Nanobody variants against a Desulfoluna methyltransferase

The target was an S-adenosyl-L-methionine-dependent methyltransferase from Desulfoluna.

Target sequence: MHEQNQTTIDVCTSLFWHLSDKGLGPSEVNRLVKDVFCILQDGGTFTVGFINHQLNSMGWTGHIIDEDAIELVLTILKNEFDYSISTHTVH

Starting nanobody (VHH), numbered sequentially along the chain: QVQLVESGGGLVQAGGSLRLSCTASGYTVSDNPNAWYRQAPGKERELVAAIYFSGFTTYADSVKGRFTISRDNTKNTVSLQMDSLKPEDTAVYYCNALILDRPDFTFFMFWGQGTQVTVSS

Predicted starting complex, target first:
């Protein structure tokens, strides 16, 4: 319900605050979102474990992103970055 | 140049109220999300209350029903009304702005200097 009424700015805000609570600052959030974009464009079926494994190969340490954060990223991609064109290349 | 200046902190007895104010310059408070964080001695900084671009508000569970975040675009301020204060609310309270550059999906985060709130039992 809450997410159905949010603008893209609100979704970005939710993502930022979610990741910031995990200790990431703005530059890390910006980098992480771009790295997740790259993973989603290259993968077929994905899990949280798969995404974090790929992130580790890109220089991230530990378990960086959870299902809630991934869902917010997908919503941003859908709403603001022509994700519908990119999603058929990801899945 | 973004600046955030908090005011309204002080000493109050348990059960009392305080209203914190954050005066913003360099951006418009209604165009961006804003938040209040707090940090007690020996603890990590925690998000207390947030107001989204759309006007939606969220609160930490520990303050729900007692604290209210609001904004006033005329004065370019963000406020935190704190009612039914408890000793565990004692902390430095920080105003926060999150400014999004939408073309590049780049977040910029700005902090005030903080204002002390002390709740005596």
């Amino acid at each position: 319900m809450h997410e159905q009424n949010q603008t893209t700015i609100d979704v970005c805000t939710s993502l930022f605050w979610h990741l910031s609570d995990k200790g990431l600052g703005p530059s890390e959030v910006n980098r992480l979102v771009k790295d997740v974009f790259c993973i989603l464009q290259d993968g077929g079926t994905f899990t949280v474990g798969f995404i974090n494994h790929q992130l580790n190969s890109m220089g991230w340490t530990g378990h960086i992103i959870d299902e809630d954060a991934i869902e917010l990223v997908l919503t941003i991609l859908k709403n603001e970055f022509d994700y519908s064109i990119s999603t058929h290349t990801v899945h | 140049q973004v600046q955030l200046v908090e005011s309204g902190g002080g000493l109050v007895q348990a059960g009392g109220s305080l209203r914190l104010s954050c005066t913003a310059s360099g951006y418009t408070v209604s165009d961006n999300p804003n938040a209040w964080y707090r940090q007690a001695p020996g603890k990590e900084r925690e998000l207390v209350a947030a107001i989204y671009f759309s006007g939606f508000t969220t609160y930490a569970d520990s303050v729900k029903g007692r604290f209210t975040i609001s904004r006033d675009n005329t004065k370019n301020t963000v406020s935190l009304q704190m009612d039914s204060l408890k000793p565990e609310d004692t902390a430095v309270y920080y105003c926060n702005a999150l400014i999004l550059d939408r073309p590049d999906f780049t977040f910029f985060m700005f902090w005030g200097q903080g204002t002390q709130v002390t709740v005596s039992s």

All structures and binding effects described here were predicted by a model, and none was measured.

1. The first variant changed the nanobody's tyrosine 52 to leucine, phenylalanine 56 to leucine and leucine 100 to phenylalanine. In CDR2, Tyr52 had lain against target Asp10, Thr13, Ser14 and Trp17, hydrogen bonding to Ser14, while Phe56 had no lasting contact. In CDR3, Leu100 had touched target Cys12. Predicted affinity fell sharply, leaving the starting design as the current lead. The model could not place the variant reliably. Losing the well-connected tyrosine was a plausible cause, though it was not tested alone.

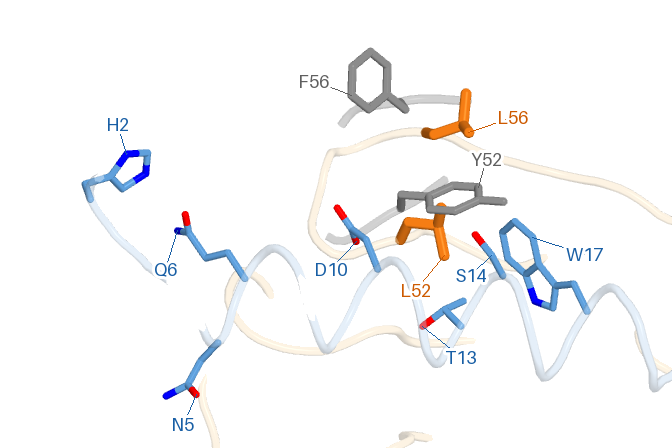
Tyrosine 52 to leucine and phenylalanine 56 to leucine, with old side chains gray, new ones orange, and target residues including Asp10, Ser14 and Trp17 blue. Only one of the repeated predictions is pictured each time, with dashes for its possible hydrogen bonds; the text goes by what most predictions agree on, which may be fewer bonds.

2. Leucine 98 to lysine altered a CDR3 residue that had rested on target Thr13 and Phe16. By the model, this variant was far less likely to bind. No dependable complex emerged, probably because a charged amine is costly to bury where leucine had covered an aromatic ring.

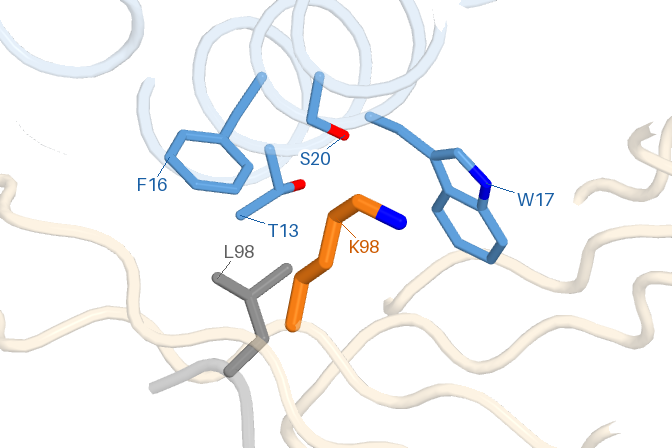
Leucine 98 to lysine, with target Thr13, Phe16, Trp17 and Ser20.

3. Proline 33 to leucine replaced a CDR1 residue that had sat against target Thr13. The substitution was expected to reduce affinity greatly. The binding geometry became uncertain, suggesting either too little room for leucine against the target helix or a disturbed loop shape.

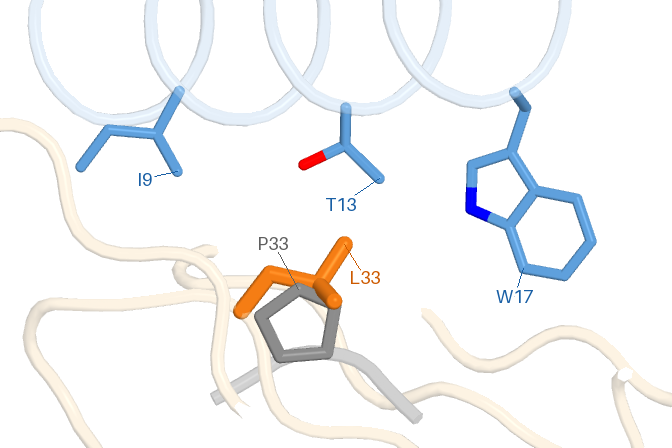
Proline 33 to leucine, with target Ile9, Thr13 and Trp17.

4. This variant changed phenylalanines 53, 56 and 105 to leucine. Phe53 in CDR2 had touched target Ile9 and hydrogen bonded through its backbone to target Asp10, while Phe56 had no regular partner. Phe105 in CDR3 had nestled among target Cys12, Val33, Ile76 and Phe81. Predicted affinity was lower, and the model settled on no clear arrangement. Leucine may have been too small for the hydrophobic patch around Phe105, but the three effects could not be separated.

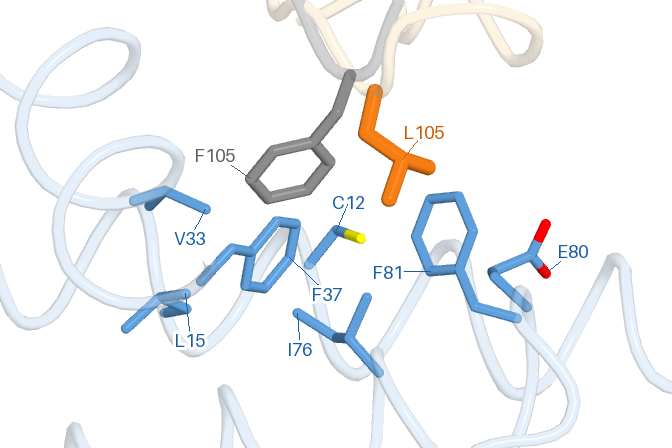
Phenylalanine 105 to leucine, with target residues including Cys12, Val33, Ile76 and Phe81.

5. Tyrosine 52 to phenylalanine was combined with leucine 100 to phenylalanine and threonine 106 to isoleucine. Tyr52 had hydrogen bonded to target Ser14, Leu100 had met target Cys12, and Thr106 in CDR3 had grazed target Asn30. The variant was less likely to bind, by the model, and its contacts could not be read with confidence. Removal of the tyrosine hydroxyl and crowding at position 100 were both possible causes.

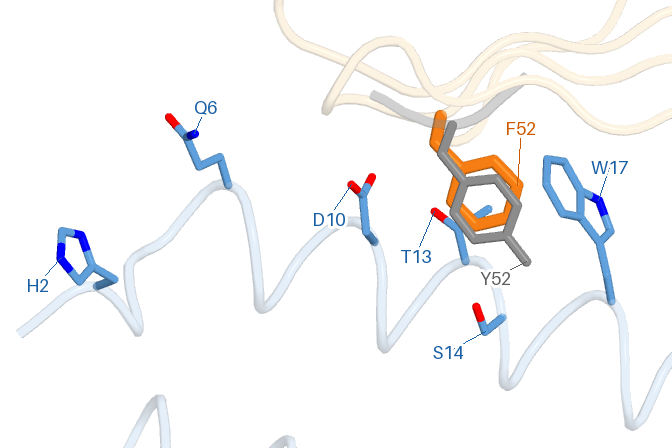
Tyrosine 52 to phenylalanine, with target residues including Asp10, Thr13, Ser14 and Trp17.

6. Three CDR3 substitutions came together: leucine 98 to tryptophan, leucine 100 to tyrosine and phenylalanine 107 to tyrosine. The two leucines had covered target Cys12, Thr13 and Phe16 between them. Phe107 had contacted target Cys12, Phe16 and Val29, with a backbone hydrogen bond to Asn30. Predicted affinity fell steeply, and no trustworthy complex was found. Three larger side chains may have overfilled the space along the same stretch of target helix.

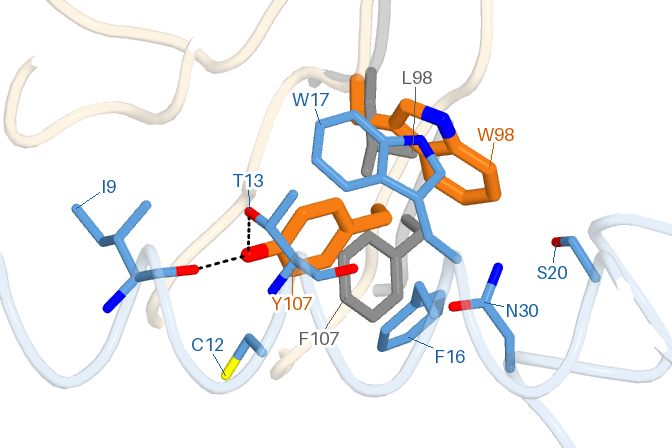
Phenylalanine 107 to tyrosine and leucine 98 to tryptophan, with target residues including Cys12, Thr13 and Phe16.

7. Phenylalanine 53 to glutamine changed the CDR2 residue that had leaned on target Ile9 and bonded through its backbone to target Asp10. Predicted affinity rose, and this variant became the current lead. Gln53 kept both interactions, so they did not explain the gain. A polar side chain may have suited a site beside the target's aspartate better than a hydrophobic ring did.

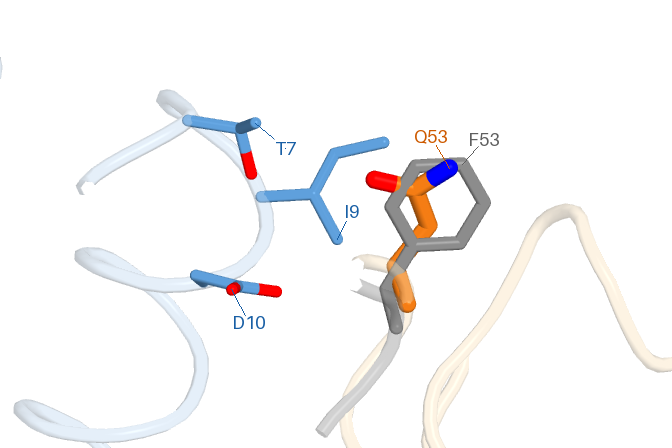
Phenylalanine 53 to glutamine, with target Thr7, Ile9 and Asp10.

8. Phenylalanine 56 to methionine replaced a CDR2 ring that still had no persistent target contact. Predicted affinity was about the same, and the current lead was kept. Met56 only brushed target Gln4, apparently too lightly to matter.

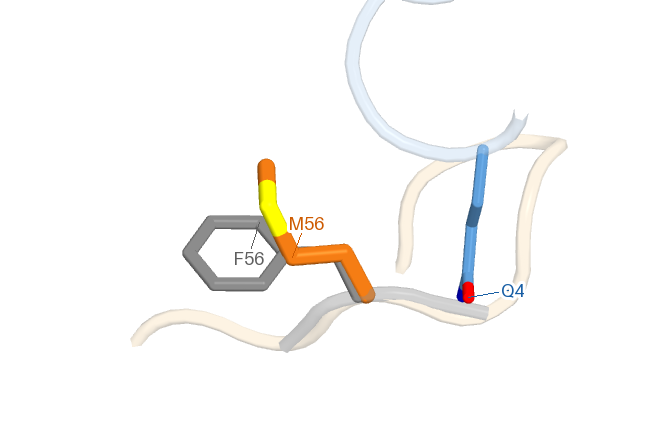
Phenylalanine 56 to methionine, with target Gln4.

9. Phenylalanine 56 to lysine put a positive charge at the same unengaged position. The substitution was expected to leave affinity essentially unchanged and was not retained. Lys56 found no stable partner, consistent with a side chain left largely in solvent.

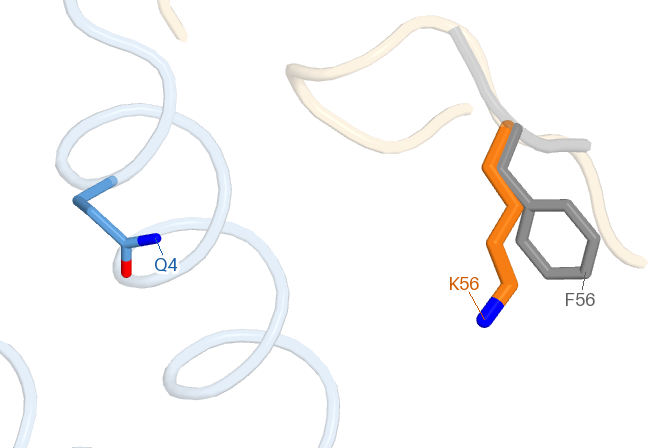
Phenylalanine 56 to lysine, with target Gln4.

10. This variant carried threonine 58 to serine, threonine 106 to isoleucine and phenylalanine 107 to tyrosine. In the current lead, Thr58 of CDR2 had no lasting contact and Thr106 hydrogen bonded to target Lys34. Phe107 lay against target Cys12, Phe16, Val29 and Asn30. Predicted affinity was lower. Ser58 remained unengaged, and Ile106 lost the bond to Lys34, merely skimming Asn30. Tyr107 kept its backbone bond to Asn30 but left Val29, hydrogen bonding to target Thr13 and the backbone of Ile9 and Thr13. The nanobody shifted, gaining contacts with target Trp17 and Asp21. Meanwhile Leu100 left target Cys12, Phe105 left target Ile76, and Arg102 lost its salt bridge to target Glu80. The new hydroxyl may have found polar partners at the expense of CDR3 packing, though its effect was not isolated.

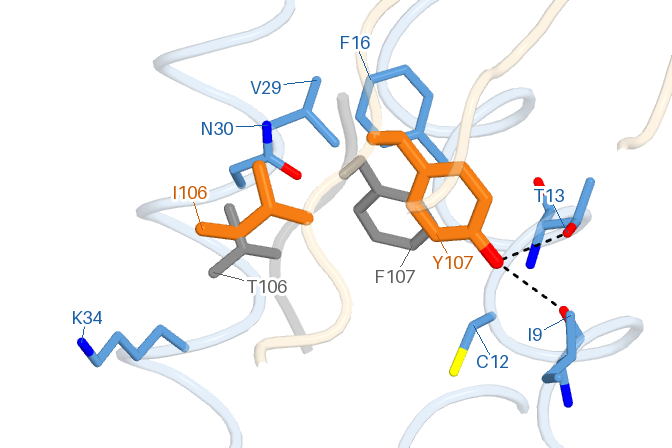
Phenylalanine 107 to tyrosine and threonine 106 to isoleucine, with target residues including Ile9, Thr13, Asn30 and Lys34.

11. Threonine 106 to asparagine exchanged the CDR3 residue that had hydrogen bonded to target Lys34. By the model, binding was about as likely as before, and the current lead stood. Asn106 preserved that bond and rested against target Asn30. The backbone of nanobody Asp104 also bonded to Lys34, while Phe105 traded contact with target Glu80 for Val33. Either small polar side chain seemed adequate here.

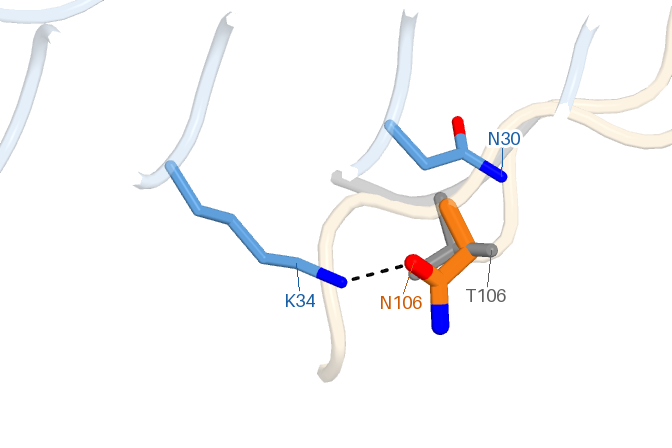
Threonine 106 to asparagine, with target Asn30 and Lys34.

12. Proline 33 to glycine accompanied phenylalanine 56 to glycine and methionine 109 to glutamate. Pro33 had touched target Thr13, Phe56 had no regular partner, and Met109 in CDR3 had touched target Phe16. Predicted affinity hardly moved, and none of the substitutions was kept. Gly33 only just reached Thr13, Gly56 stayed unengaged, and Phe107 lost its packing against target Asn30. Glu109 lay against target Phe16 and Pro26, perhaps using its methylene groups much as methionine had. Small gains and losses could have cancelled.

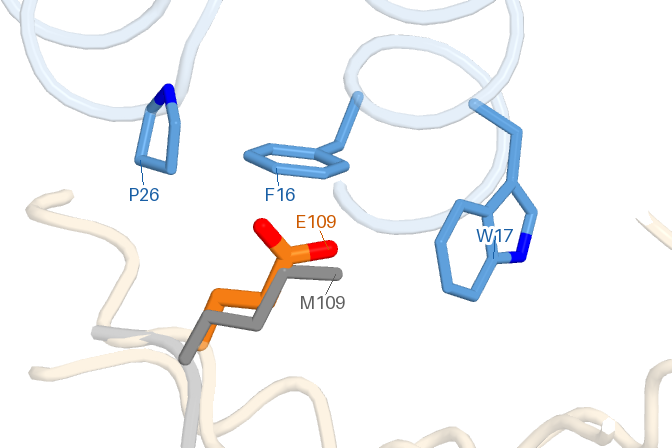
Methionine 109 to glutamate, with target Phe16, Trp17 and Pro26.

13. Phenylalanine 56 to tyrosine was combined with arginine 102 to leucine and methionine 109 to glutamate. Phe56 had been unengaged, Arg102 in CDR3 had touched target Thr8 and formed a salt bridge with Glu80, and Met109 had met target Phe16. The set was expected to enhance affinity, and it became the current lead. Tyr56 reached target Met1 and His2, Glu109 stayed on Phe16, and Leu102 made only glancing contact with target Thr8, Cys12 and Glu80. The salt bridge was thus dispensable in this combination. Contact with the start of the target chain may have helped, but no single substitution could be credited.

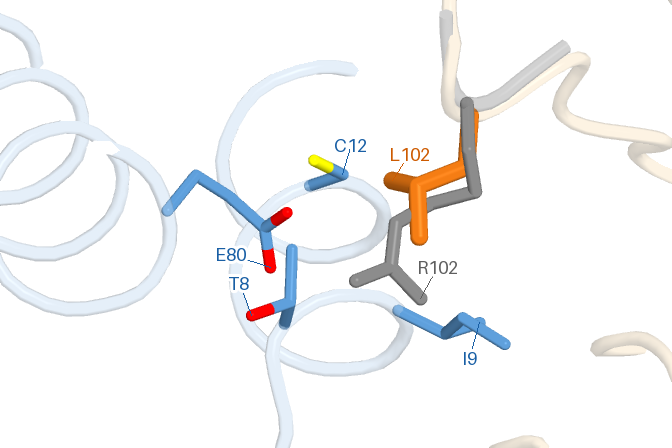
Arginine 102 to leucine, with target Thr8, Ile9, Cys12 and Glu80.

14. The next variant changed proline 33 to arginine, leucine 98 to isoleucine and phenylalanine 105 to leucine. Pro33 had contacted target Thr13 and Trp17, and Leu98 target Thr13 and Phe16. Phe105 had sat among target Cys12, Phe37, Ile76, Glu80 and Phe81. Predicted affinity was far lower, with no reliable placement of the nanobody. Arginine may have crowded position 33, as suspected for leucine in variant 3, and poorer CDR3 packing could have added to the loss.

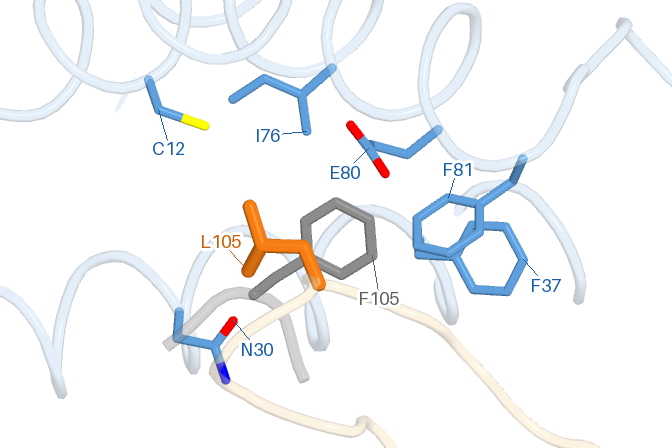
Phenylalanine 105 to leucine, with target residues including Cys12, Phe37, Ile76 and Phe81.

15. Tyrosine 52 to phenylalanine came with glutamine 53 to leucine and glutamate 109 to methionine. Tyr52 had lain on target Asp10, Thr13 and Trp17 and hydrogen bonded to Ser14. Gln53 had engaged target Ile9 and Asp10, and Glu109 target Phe16. By the model, the variant was much less likely to bind. Phe52 retained the packing but lost the hydrogen bond, Leu53 kept glutamine's contacts, and Met109 touched target Phe16 and Pro26. The missing bond to Ser14 pointed to the tyrosine hydroxyl, although the other two substitutions also removed residues acquired in earlier gains.

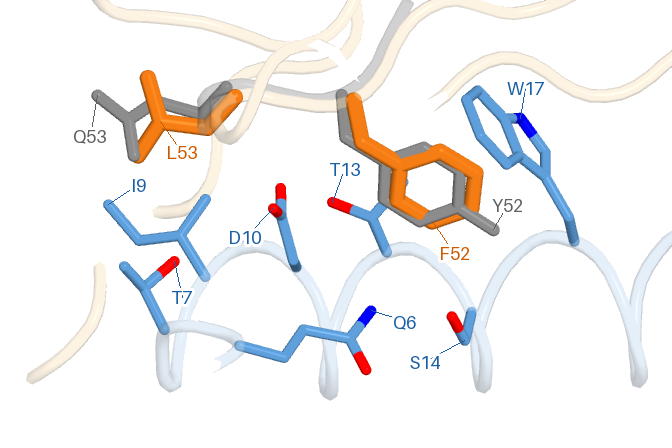
Tyrosine 52 to phenylalanine and glutamine 53 to leucine, with target residues including Ile9, Asp10, Ser14 and Trp17.

16. This variant changed tyrosine 52 to methionine, serine 54 to tyrosine and aspartate 104 to glutamine. Tyr52 had spanned the target helix from Asp10 to Trp17. Ser54 in CDR2 had hydrogen bonded to target Asp10 through both backbone and side chain, and Asp104 in CDR3 had grazed target Lys34. Predicted affinity fell heavily, and the modelled complex was too uncertain to interpret. Disruption of the CDR2 hydrogen bonds to target Asp10 and Ser14 was a likely contributor.

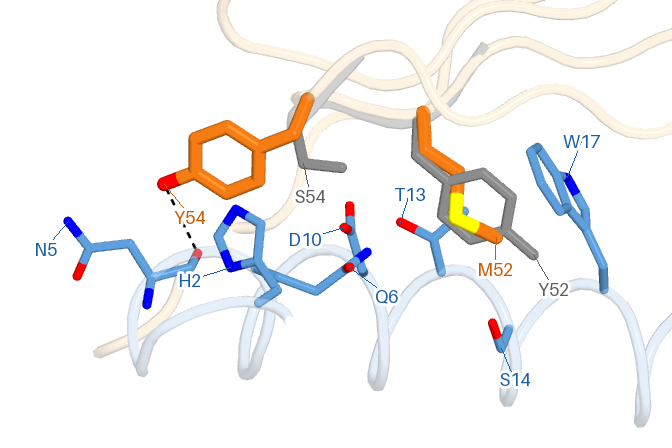
Tyrosine 52 to methionine and serine 54 to tyrosine, with target residues including Asp10, Ser14 and Trp17.

17. Serine 54 to isoleucine was joined by leucine 100 to glycine and aspartate 104 to tyrosine. Ser54 had bonded to target Asp10, Leu100 had covered target Cys12, and Asp104 had lightly touched target Lys34. Together the substitutions were expected to reduce affinity severely. No convincing binding geometry remained. Isoleucine has no hydroxyl to offer a carboxylate and glycine has no side chain to pack, so either could have been responsible.

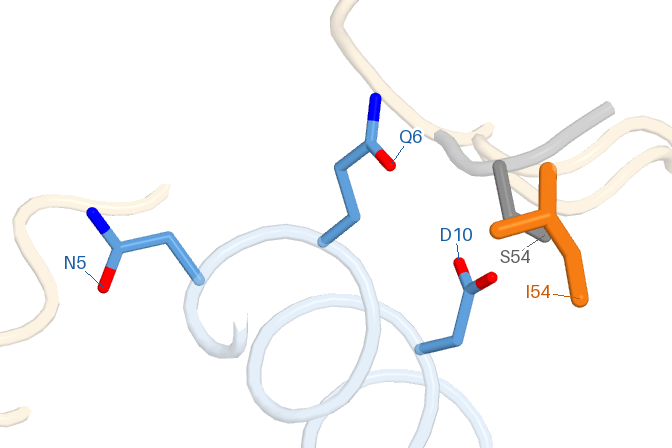
Serine 54 to isoleucine, with target Asn5, Gln6 and Asp10.

18. Tyrosine 56 to threonine was combined with leucine 102 to tyrosine and phenylalanine 107 to leucine. Tyr56 had touched target Met1 and His2, and Leu102 had skimmed target Thr8, Cys12 and Glu80. Phe107 had contacted target Cys12, Phe16, Val29 and Asn30. Predicted affinity fell. Thr56 held no contact, while Tyr102 reached target Met1 and Pro33 gained target Ile9. Leu107 kept only Phe16 and the backbone bond to Asn30, and Phe105 lost target Cys12. Thinner hydrophobic packing under CDR3 offered one explanation, and the lost contacts at position 56 another.

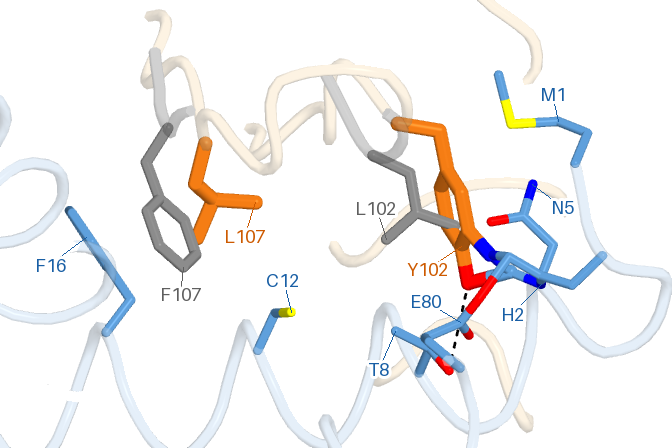
Phenylalanine 107 to leucine and leucine 102 to tyrosine, with target residues including Met1, Cys12 and Phe16.

19. Proline 33 to alanine came with isoleucine 99 to leucine and proline 103 to glycine. Pro33 had rested on target Thr13 and Trp17, whereas Ile99 and Pro103 in CDR3 had no persistent contact. Predicted affinity was higher, and the variant became the current lead. Ala33 kept both contacts, Leu99 and Gly103 remained unengaged, and Leu102 now lay against target Ile9. Removing the prolines may have let the loops settle more comfortably, but the contacts did not reveal which substitution mattered.

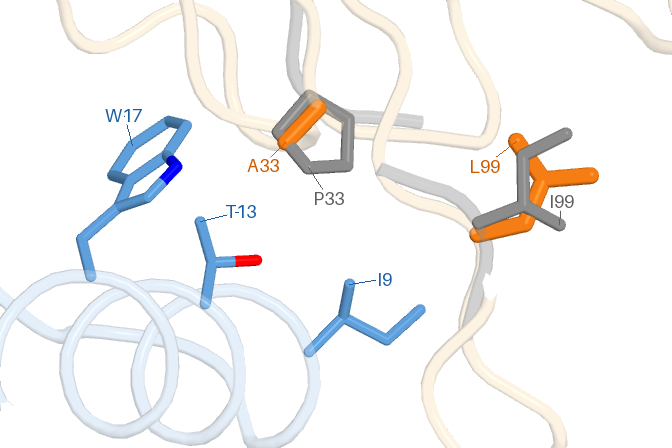
Proline 33 to alanine and isoleucine 99 to leucine, with target Ile9, Thr13 and Trp17.

Variant 19 was the best design overall, with far higher predicted affinity than the starting nanobody and a confidently modelled interface. It carried Gln53 from variant 7, Tyr56, Leu102 and Glu109 from variant 13, and its own Ala33, Leu99 and Gly103.

Final nanobody sequence: QVQLVESGGGLVQAGGSLRLSCTASGYTVSDNANAWYRQAPGKERELVAAIYQSGYTTYADSVKGRFTISRDNTKNTVSLQMDSLKPEDTAVYYCNALLLDLGDFTFFEFWGQGTQVTVSS

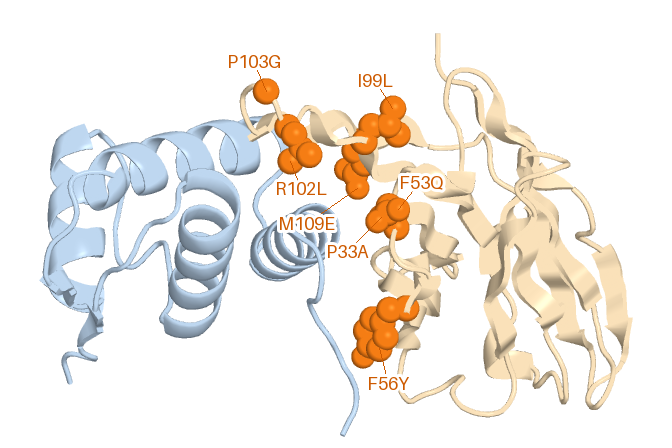
The final complex, with the target pale blue, the nanobody pale orange and side chains that differ from the start as orange spheres.

The predictions favored a binder that covered the target helix from Ile9 to Trp17 with both hydrogen bonds and close packing. In CDR2, that meant Tyr52, with its ring on target Thr13 and Trp17 and its hydroxyl at Ser14, along with a small polar Ser54 bonded to target Asp10. Glutamine was preferred to phenylalanine at position 53, the only gain traced to one substitution. In CDR3, the model favored Leu98 and Leu100 over target Cys12, Thr13 and Phe16. It also favored two phenylalanines, Phe105 in the patch around target Phe37, Ile76 and Phe81, and Phe107 between target Phe16 and Val29. A compact residue suited binder position 33, and threonine or asparagine at 106 could bond to target Lys34. Binder positions 56, 102 and 109 allowed more varied chemistry.

The clearest things to avoid, by the model, were lysine at binder position 98 and a side chain as bulky as leucine at 33. Every variant that replaced Tyr52, Ser54, Leu100, Phe105 or Phe107 also had lower predicted affinity, even when the replacement was chemically similar. Those substitutions always came with others, so the predictions favored keeping these residues without establishing what each contributed.